# Nanobody mutations against a bacterial Nudix hydrolase domain-containing protein

Target sequence: MTEKKGFVRVRIGVLIFERDSILLVHHKKEDRDYWLLPGGGLEARESIEECARRELLEETGYEVAVKKLLFTSETLYPGRERHIMHMNFLAEITGGAPKKPEDERIVDHRFVPLSEFANYKFYPNIKEEIIRAARNNFEGGAEHLGLRWE

Starting nanobody, numbered sequentially: QVQLVESGGGLAKPGGSLRLSCVATGTDVRIRVMGWYRQAPGKDRELVAEINRFGFTNYADSVKGRFTISRDDAKNAVYLQMSDLKSEDTAVYYCNIRASEYLYTSRGSEDYWGQGTRVTVSS

Backbone model:
Amino acid sequence: MTEKKGFVRVRIGVLIFERDSILLVHHKKEDRDYWLLPGGGLEARESIEECARRELLEETGYEVAVKKLLFTSETLYPGRERHIMHMNFLAEITGGAPKKPEDERIVDHRFVPLSEFANYKFYPNIKEEIIRAARNNFEGGAEHLGLRWE
Amino acid sequence: QVQLVESGGGLAKPGGSLRLSCVATGTDVRIRVMGWYRQAPGKDRELVAEINRFGFTNYADSVKGRFTISRDDAKNAVYLQMSDLKSEDTAVYYCNIRASEYLYTSRGSEDYWGQGTRVTVSS
Repeated sequence: MTEKKGFVRVRIGVLIFERDSILLVHHKKEDRDYWLLPGGGLEARESIEECARRELLEETGYEVAVKKLLFTSETLYPGRERHIMHMNFLAEITGGAPKKPEDERIVDHRFVPLSEFANYKFYPNIKEEIIRAARNNFEGGAEHLGLRWE
Repeated sequence: QVQLVESGGGLAKPGGSLRLSCVATGTDVRIRVMGWYRQAPGKDRELVAEINRFGFTNYADSVKGRFTISRDDAKNAVYLQMSDLKSEDTAVYYCNIRASEYLYTSRGSEDYWGQGTRVTVSS
């Protein structure tokens, strides 16, 4: 009998803005169609900045620099099979050029005006917190948002 | 190398209107918070209005409903439309680009100020 261990994963997500618009990635998998922040799973041998740079280059073609932690949140799925700590950072583009994603599940990336962002099907459920932070010029300390589903 | 040039100040009667303009050179204003401050004789400089890159605004209570801030990023400019002017609005008005702790270039880490434009409201 093999022992099984649960893993807590850390997902790095970045908030990148151009003028009034936020960069989102479009995820399409089987019958699911939704948007999320660019980013991905933190690997054991890389820093947060290295993770953000790697994931943004793969997903969008942009080179980025991480600026500031804005949010942490936690996703613990029904049945407790998956457990994700989300760390979401303000970041900026420092170079590169947009390209098609190298991942079949990510079909597009797009700058979405913040005025339209609330209408997007987006996970995790943190859109209101993103809009509030933008209204406040990303001032203040990082905020832990707790458990976020959907 | 960053310069802010204000214009539009002058003499107004109570109930009148003025439009202040501020044009920046030497920096890109698109991601910055821009604003107007004022300083009356014998008083500290105070925020009048500010507008961020997303268009969200903040106004001093004393000017809400009478003043409107706006930006035109293509012209690298910020404006203050002043209506229903009162004698207590008499001050030197300063354009500001606010420092951002999230930009680590020398241009991002400092506030920039204009030289000021005088507004006098008297009967």

All structures and outcomes here came from computation, not measurement.

## Trial 1: R98Y + Y102F

The binder received R98Y + Y102F, and the predicted outcome was a large decline in binding. In the parent's CDR3, Arg98 formed a salt bridge with target Glu139, while Tyr102 hydrogen-bonded to target Lys68 and the Phe138 backbone. The mutations removed a charge and a hydroxyl together, and no reliable pose emerged.

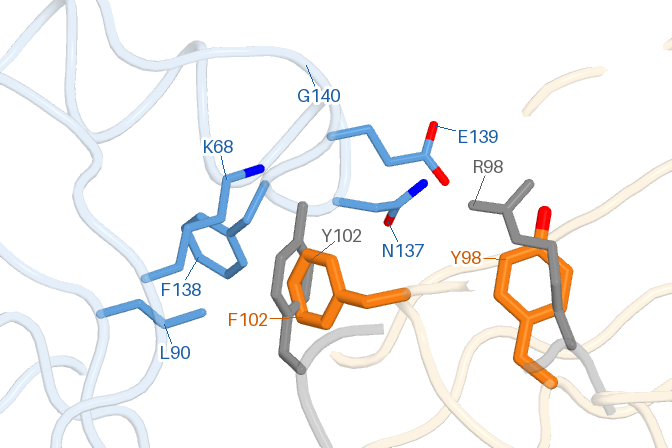
R98Y + Y102F overlaid on the parent's pose near target Lys68, Phe138 and Glu139, with old side chains gray, new ones orange and target residues blue. Each close-up shows one of several predicted models, with close polar atoms joined by dashes; the text counts only contacts that most of the models share.

## Trial 2: F56W + Y102W

With F56W + Y102W, the binder was predicted to bind far worse. Phe56 in CDR2 had rested on the target's helical Ala134 and Arg135, and Tyr102 on target Lys68, Leu90 and Phe138. Either larger ring may have crowded its site, but the variant could not be placed confidently.

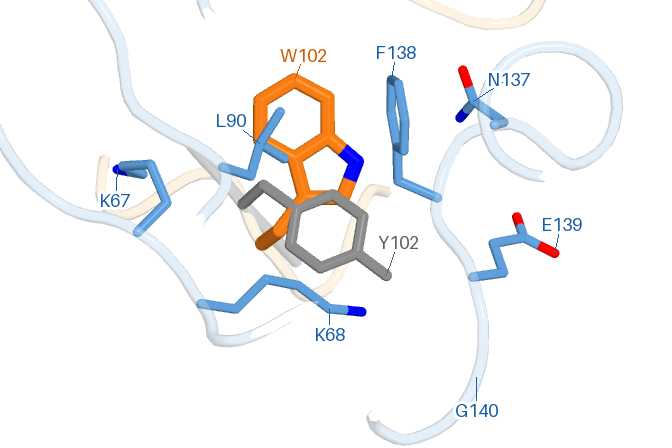
Y102W near target Lys68, Leu90 and Phe138.

## Trial 3: R53F

R53F was expected to leave the binder holding the target less tightly. Arg53 in CDR2 had hydrogen-bonded to the backbone of target Phe17 and Arg19. A phenyl ring cannot make those bonds, and the pose became uncertain.

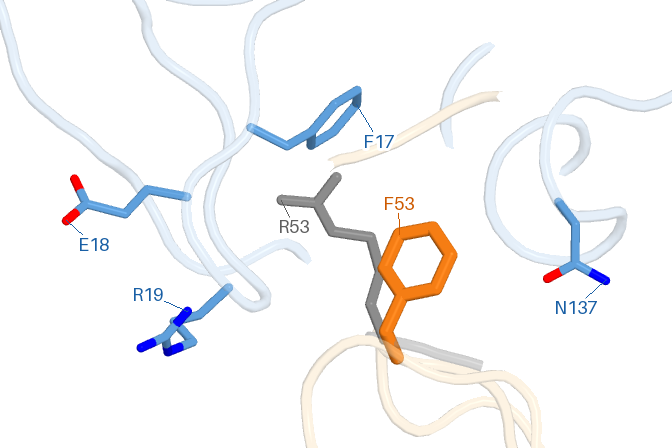
R53F near target Phe17 and Arg19.

## Trial 4: F54E

The F54E variant was built from the parent and was predicted to be much the weaker binder. Phe54 in CDR2 had nestled among target Phe17, Asp20, Leu114, Ala134 and Phe138. A carboxylate probably suited this largely hydrophobic patch poorly, especially beside Asp20, and no convincing pose remained.

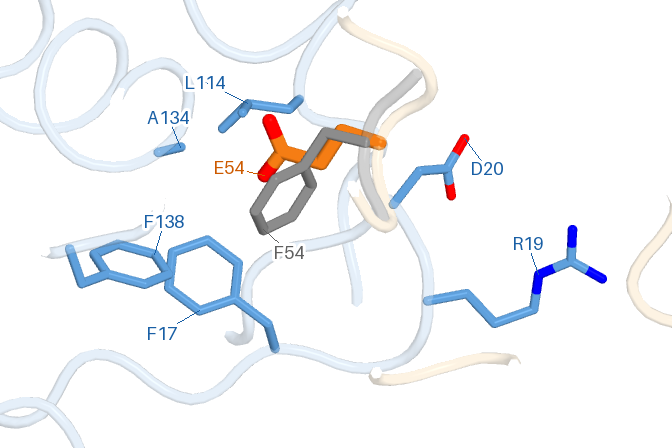
F54E overlaid on the parent's pose among target Phe17, Asp20, Leu114, Ala134 and Phe138.

## Trial 5: R53V + R98Y + Y104F

R53V + R98Y + Y104F improved predicted binding, and the variant became the parent. Val53 traded backbone hydrogen bonds for packing against target Arg19, and Tyr98 gave up the salt bridge, only grazing target Asn137 and Glu139. In CDR3, Tyr104 had hydrogen-bonded to target Lys67, whereas Phe104 lay against target Phe17, Glu18 and Arg19.

Binder Leu103 gained packing on target Phe17, Leu90 and Phe138, while binder Tyr102 lost its hydrogen bonds. Better nonpolar contact may have outweighed the polar losses, though no single mutation could be credited.

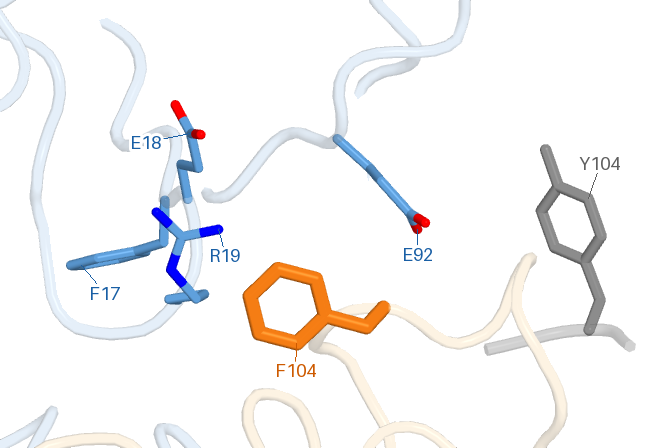
Y104F near target Phe17, Glu18 and Arg19, with the old binder overlaid on the new pose.

## Trial 6: F56M + Y102W + L103Y

The binder received F56M + Y102W + L103Y, and predicted binding declined sharply. Phe56 lost the ring that had covered target Ala134 and Arg135, while bulkier residues replaced Tyr102 and Leu103, both of which had touched target Leu90. Crowding was plausible, but there was no dependable pose to check.

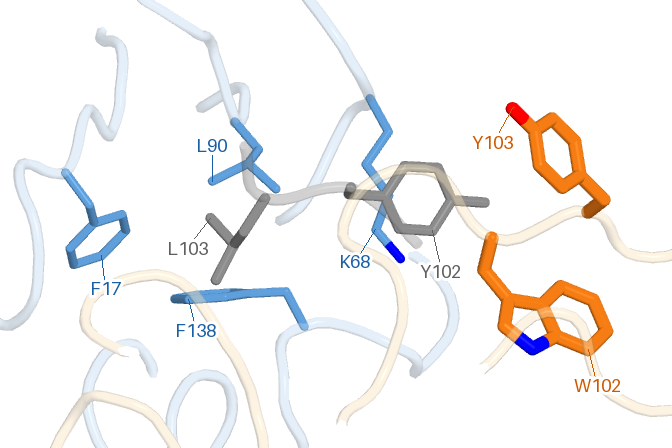
Y102W + L103Y overlaid on the parent's pose near target Phe17, Lys68, Leu90 and Phe138.

## Trial 7: E101P

With E101P, the binder was predicted to bind better, and the mutation was kept. Both residues at this CDR3 position merely brushed target Glu139, so contacts did not explain the gain. Proline may have stiffened the loop or relieved repulsion between the glutamates.

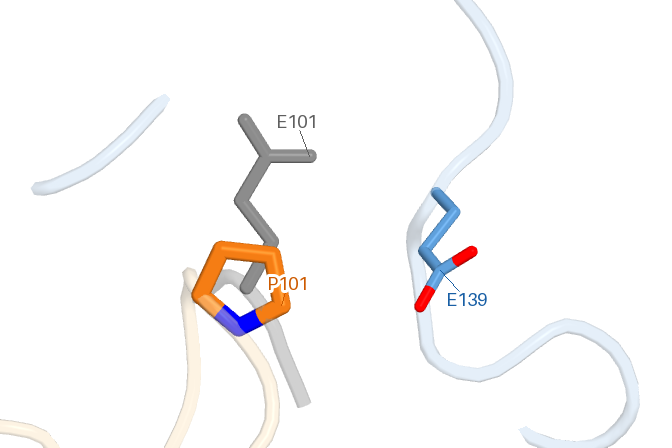
E101P beside target Glu139.

## Trial 8: F104Y + D111N

F104Y + D111N was expected to loosen binding. Tyr104 hydrogen-bonded to the backbone of target Arg19 but lost Phe104's packing on target Phe17, Glu18 and Arg19, perhaps a poor exchange. CDR3 position 111 had no lasting target contact before or after.

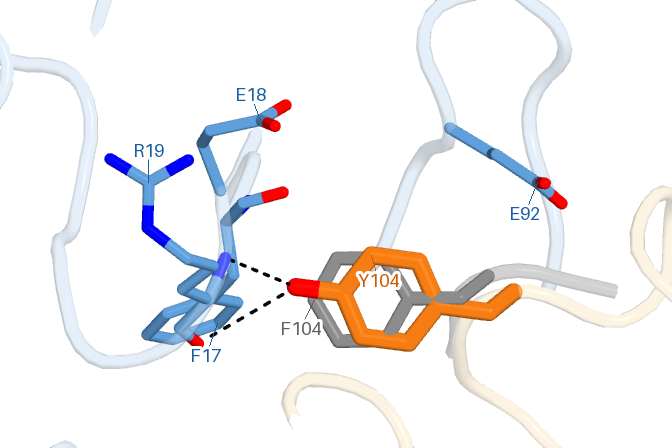
F104Y near target Phe17, Glu18 and Arg19.

## Trial 9: R30S + V53M + F104Y

Built from the parent, R30S + V53M + F104Y was predicted to be the weaker binder. Arg30 in CDR1 had packed against target Arg19, whereas Ser30 made no stable contact. The nanobody adopted another pose, with Met53 on target Pro98 and Tyr104 on target Glu18, Ile93 and Phe111.

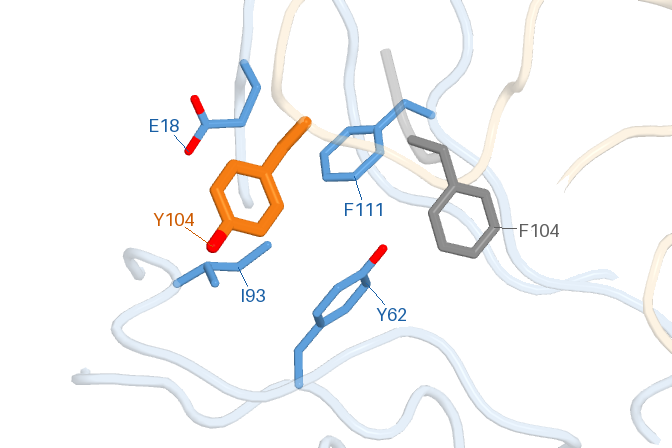
F104Y near target Glu18, Ile93 and Phe111, with the old binder overlaid on the new pose.

## Trial 10: R30S + V53M + T105S

R30S + V53M + T105S greatly weakened predicted binding. Thr105 in CDR3 had hydrogen-bonded to target Lys67 and Glu92. Although serine keeps a hydroxyl, the pose changed: Ser105 and Ser30 had no persistent contacts, and Met53 only skimmed target Pro98.

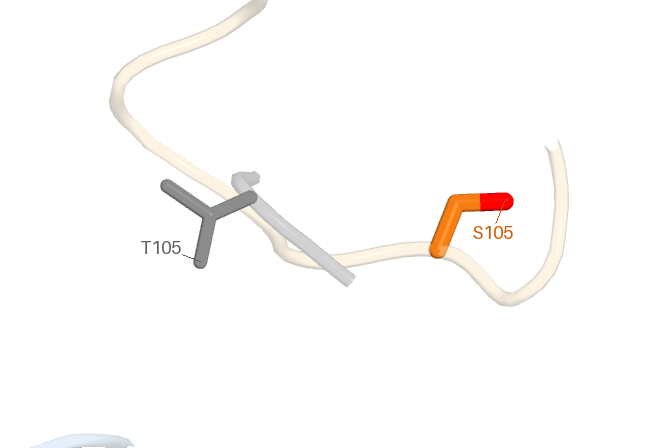
T105S with the old binder overlaid on the new pose and no target residue close enough to draw.

## Trial 11: V33I + Y98R + F104Y

The binder received V33I + Y98R + F104Y, and the predicted outcome was a decline. Ile33 in CDR1 packed on target Asn137, and Arg98 restored the salt bridge to target Glu139. However, Tyr104 kept only target Glu18, binder Tyr102 moved from target Lys68 and Glu139 to Asn137, and binder Leu103 left target Leu90. The lost packing apparently outweighed the gains, which included a backbone hydrogen bond from binder Pro101 to target Lys67.

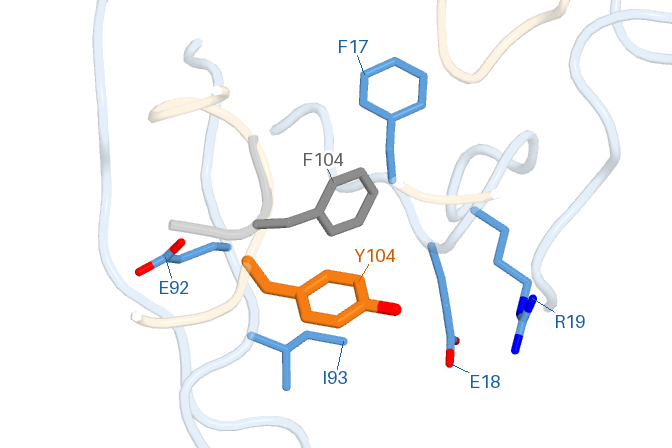
F104Y near target Phe17, Glu18 and Arg19.

## Trial 12: R30S

With R30S alone, the binder was predicted to bind far worse and had no reliable pose. Despite their like charges, binder Arg30 had packed against target Arg19. Arginines can stack, and serine was probably too short to replace that contact.

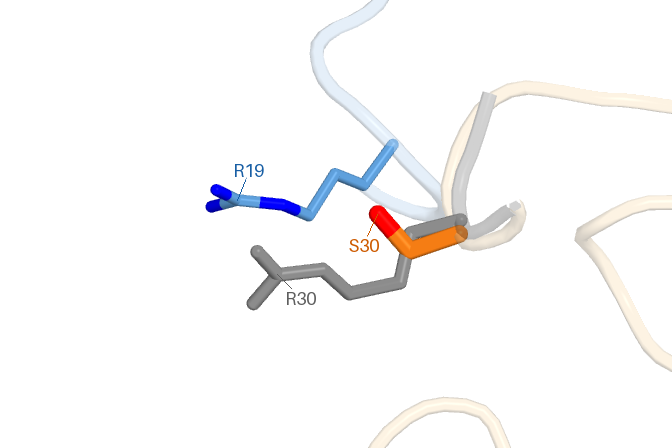
R30S overlaid on the parent's pose beside target Arg19.

## Trial 13: F104Y

F104Y alone was expected to leave the binder holding the target much less tightly, and its placement was uncertain. The added hydroxyl may have been hard to accommodate against target Phe17, Glu18 and Arg19. This fitted the milder declines in trials 8, 9 and 11, though contacts did not explain the difference in size.

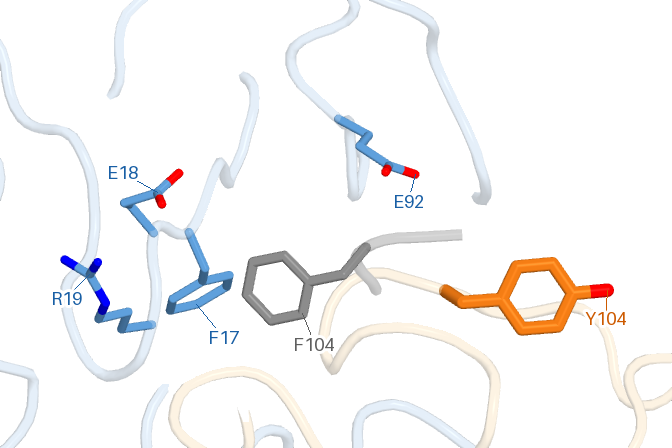
F104Y overlaid on the parent's pose near target Phe17, Glu18 and Arg19.

## Trial 14: V33I + M34V

The V33I + M34V variant was predicted to be the stronger binder and became the parent. Ile33 packed on target Asn137, which the shorter valine had only grazed, while CDR1 position 34 stayed out of steady contact. Binder Tyr98 gained packing and a hydrogen bond with target Glu139, and binder Leu103 reached target Asn137, although binder Arg107 lost its salt bridge to target Glu18. A closer fit around Asn137 may have helped, but neither mutation was tested alone.

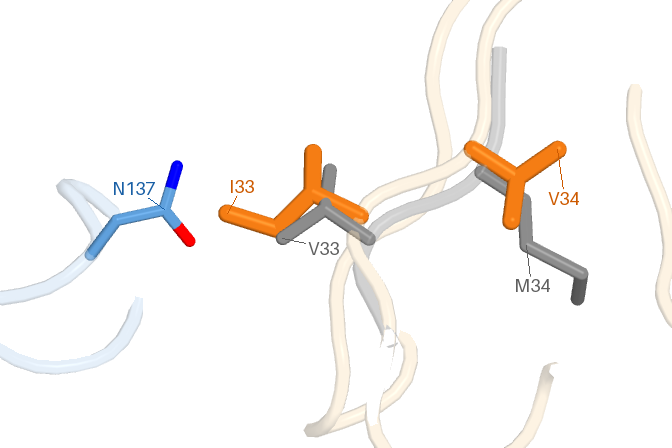
V33I + M34V near target Asn137.

## Trial 15: F56T + Y102F

F56T + Y102F greatly weakened predicted binding and gave no trustworthy pose. Threonine offered less surface than Phe56 to target Ala134 and Arg135, and Phe102 lacked the hydroxyl of the tyrosine that had lain against target Lys68 and Glu139. Either loss could have been responsible.

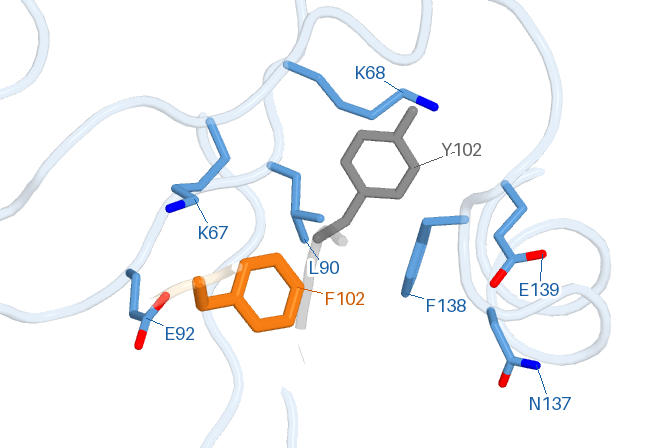
Y102F overlaid on the parent's pose near target Lys68 and Glu139.

## Final design and what the predictions favor

The best design came from trial 14 and carried V33I + M34V + R53V + R98Y + E101P + Y104F. It was predicted to bind far better than the start, with moderate confidence in its interface.

Final sequence: QVQLVESGGGLAKPGGSLRLSCVATGTDVRIRIVGWYRQAPGKDRELVAEINVFGFTNYADSVKGRFTISRDDAKNAVYLQMSDLKSEDTAVYYCNIYASPYLFTSRGSEDYWGQGTRVTVSS

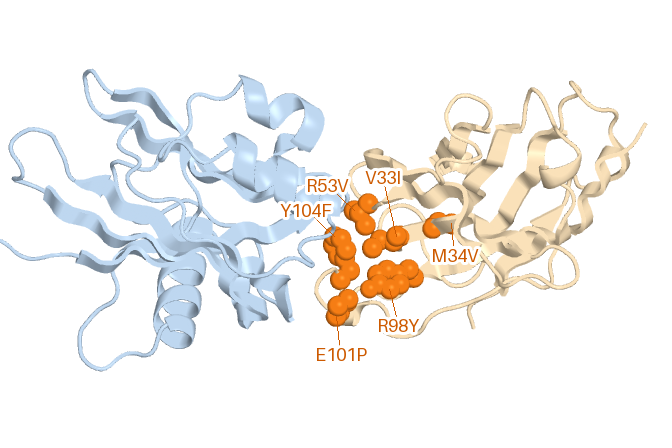
The final complex, with the target pale blue, the binder pale orange and side chains differing from the start as orange spheres.

The predictions favored hydrophobic side chains around target Phe17 and Phe138: binder Phe54, Leu103 and Phe104, with Phe56 on the neighboring helix. Target Arg19 was met by binder Arg30, Ile31 and Val53, and target Asn137 by Ile33. Polar support came from binder Asn52 bonding to the target's Ala134 and Arg135 backbone, Tyr98 to target Glu139, and Thr105 and Ser106 to target Glu92. Proline was preferred to glutamate at binder position 101.

Single mutations argued against Ser30, Phe53, Glu54 and Tyr104 in the binder. Every variant replacing Phe56 or Tyr102 also fared far worse, so the predictions favored keeping both, although neither was changed alone.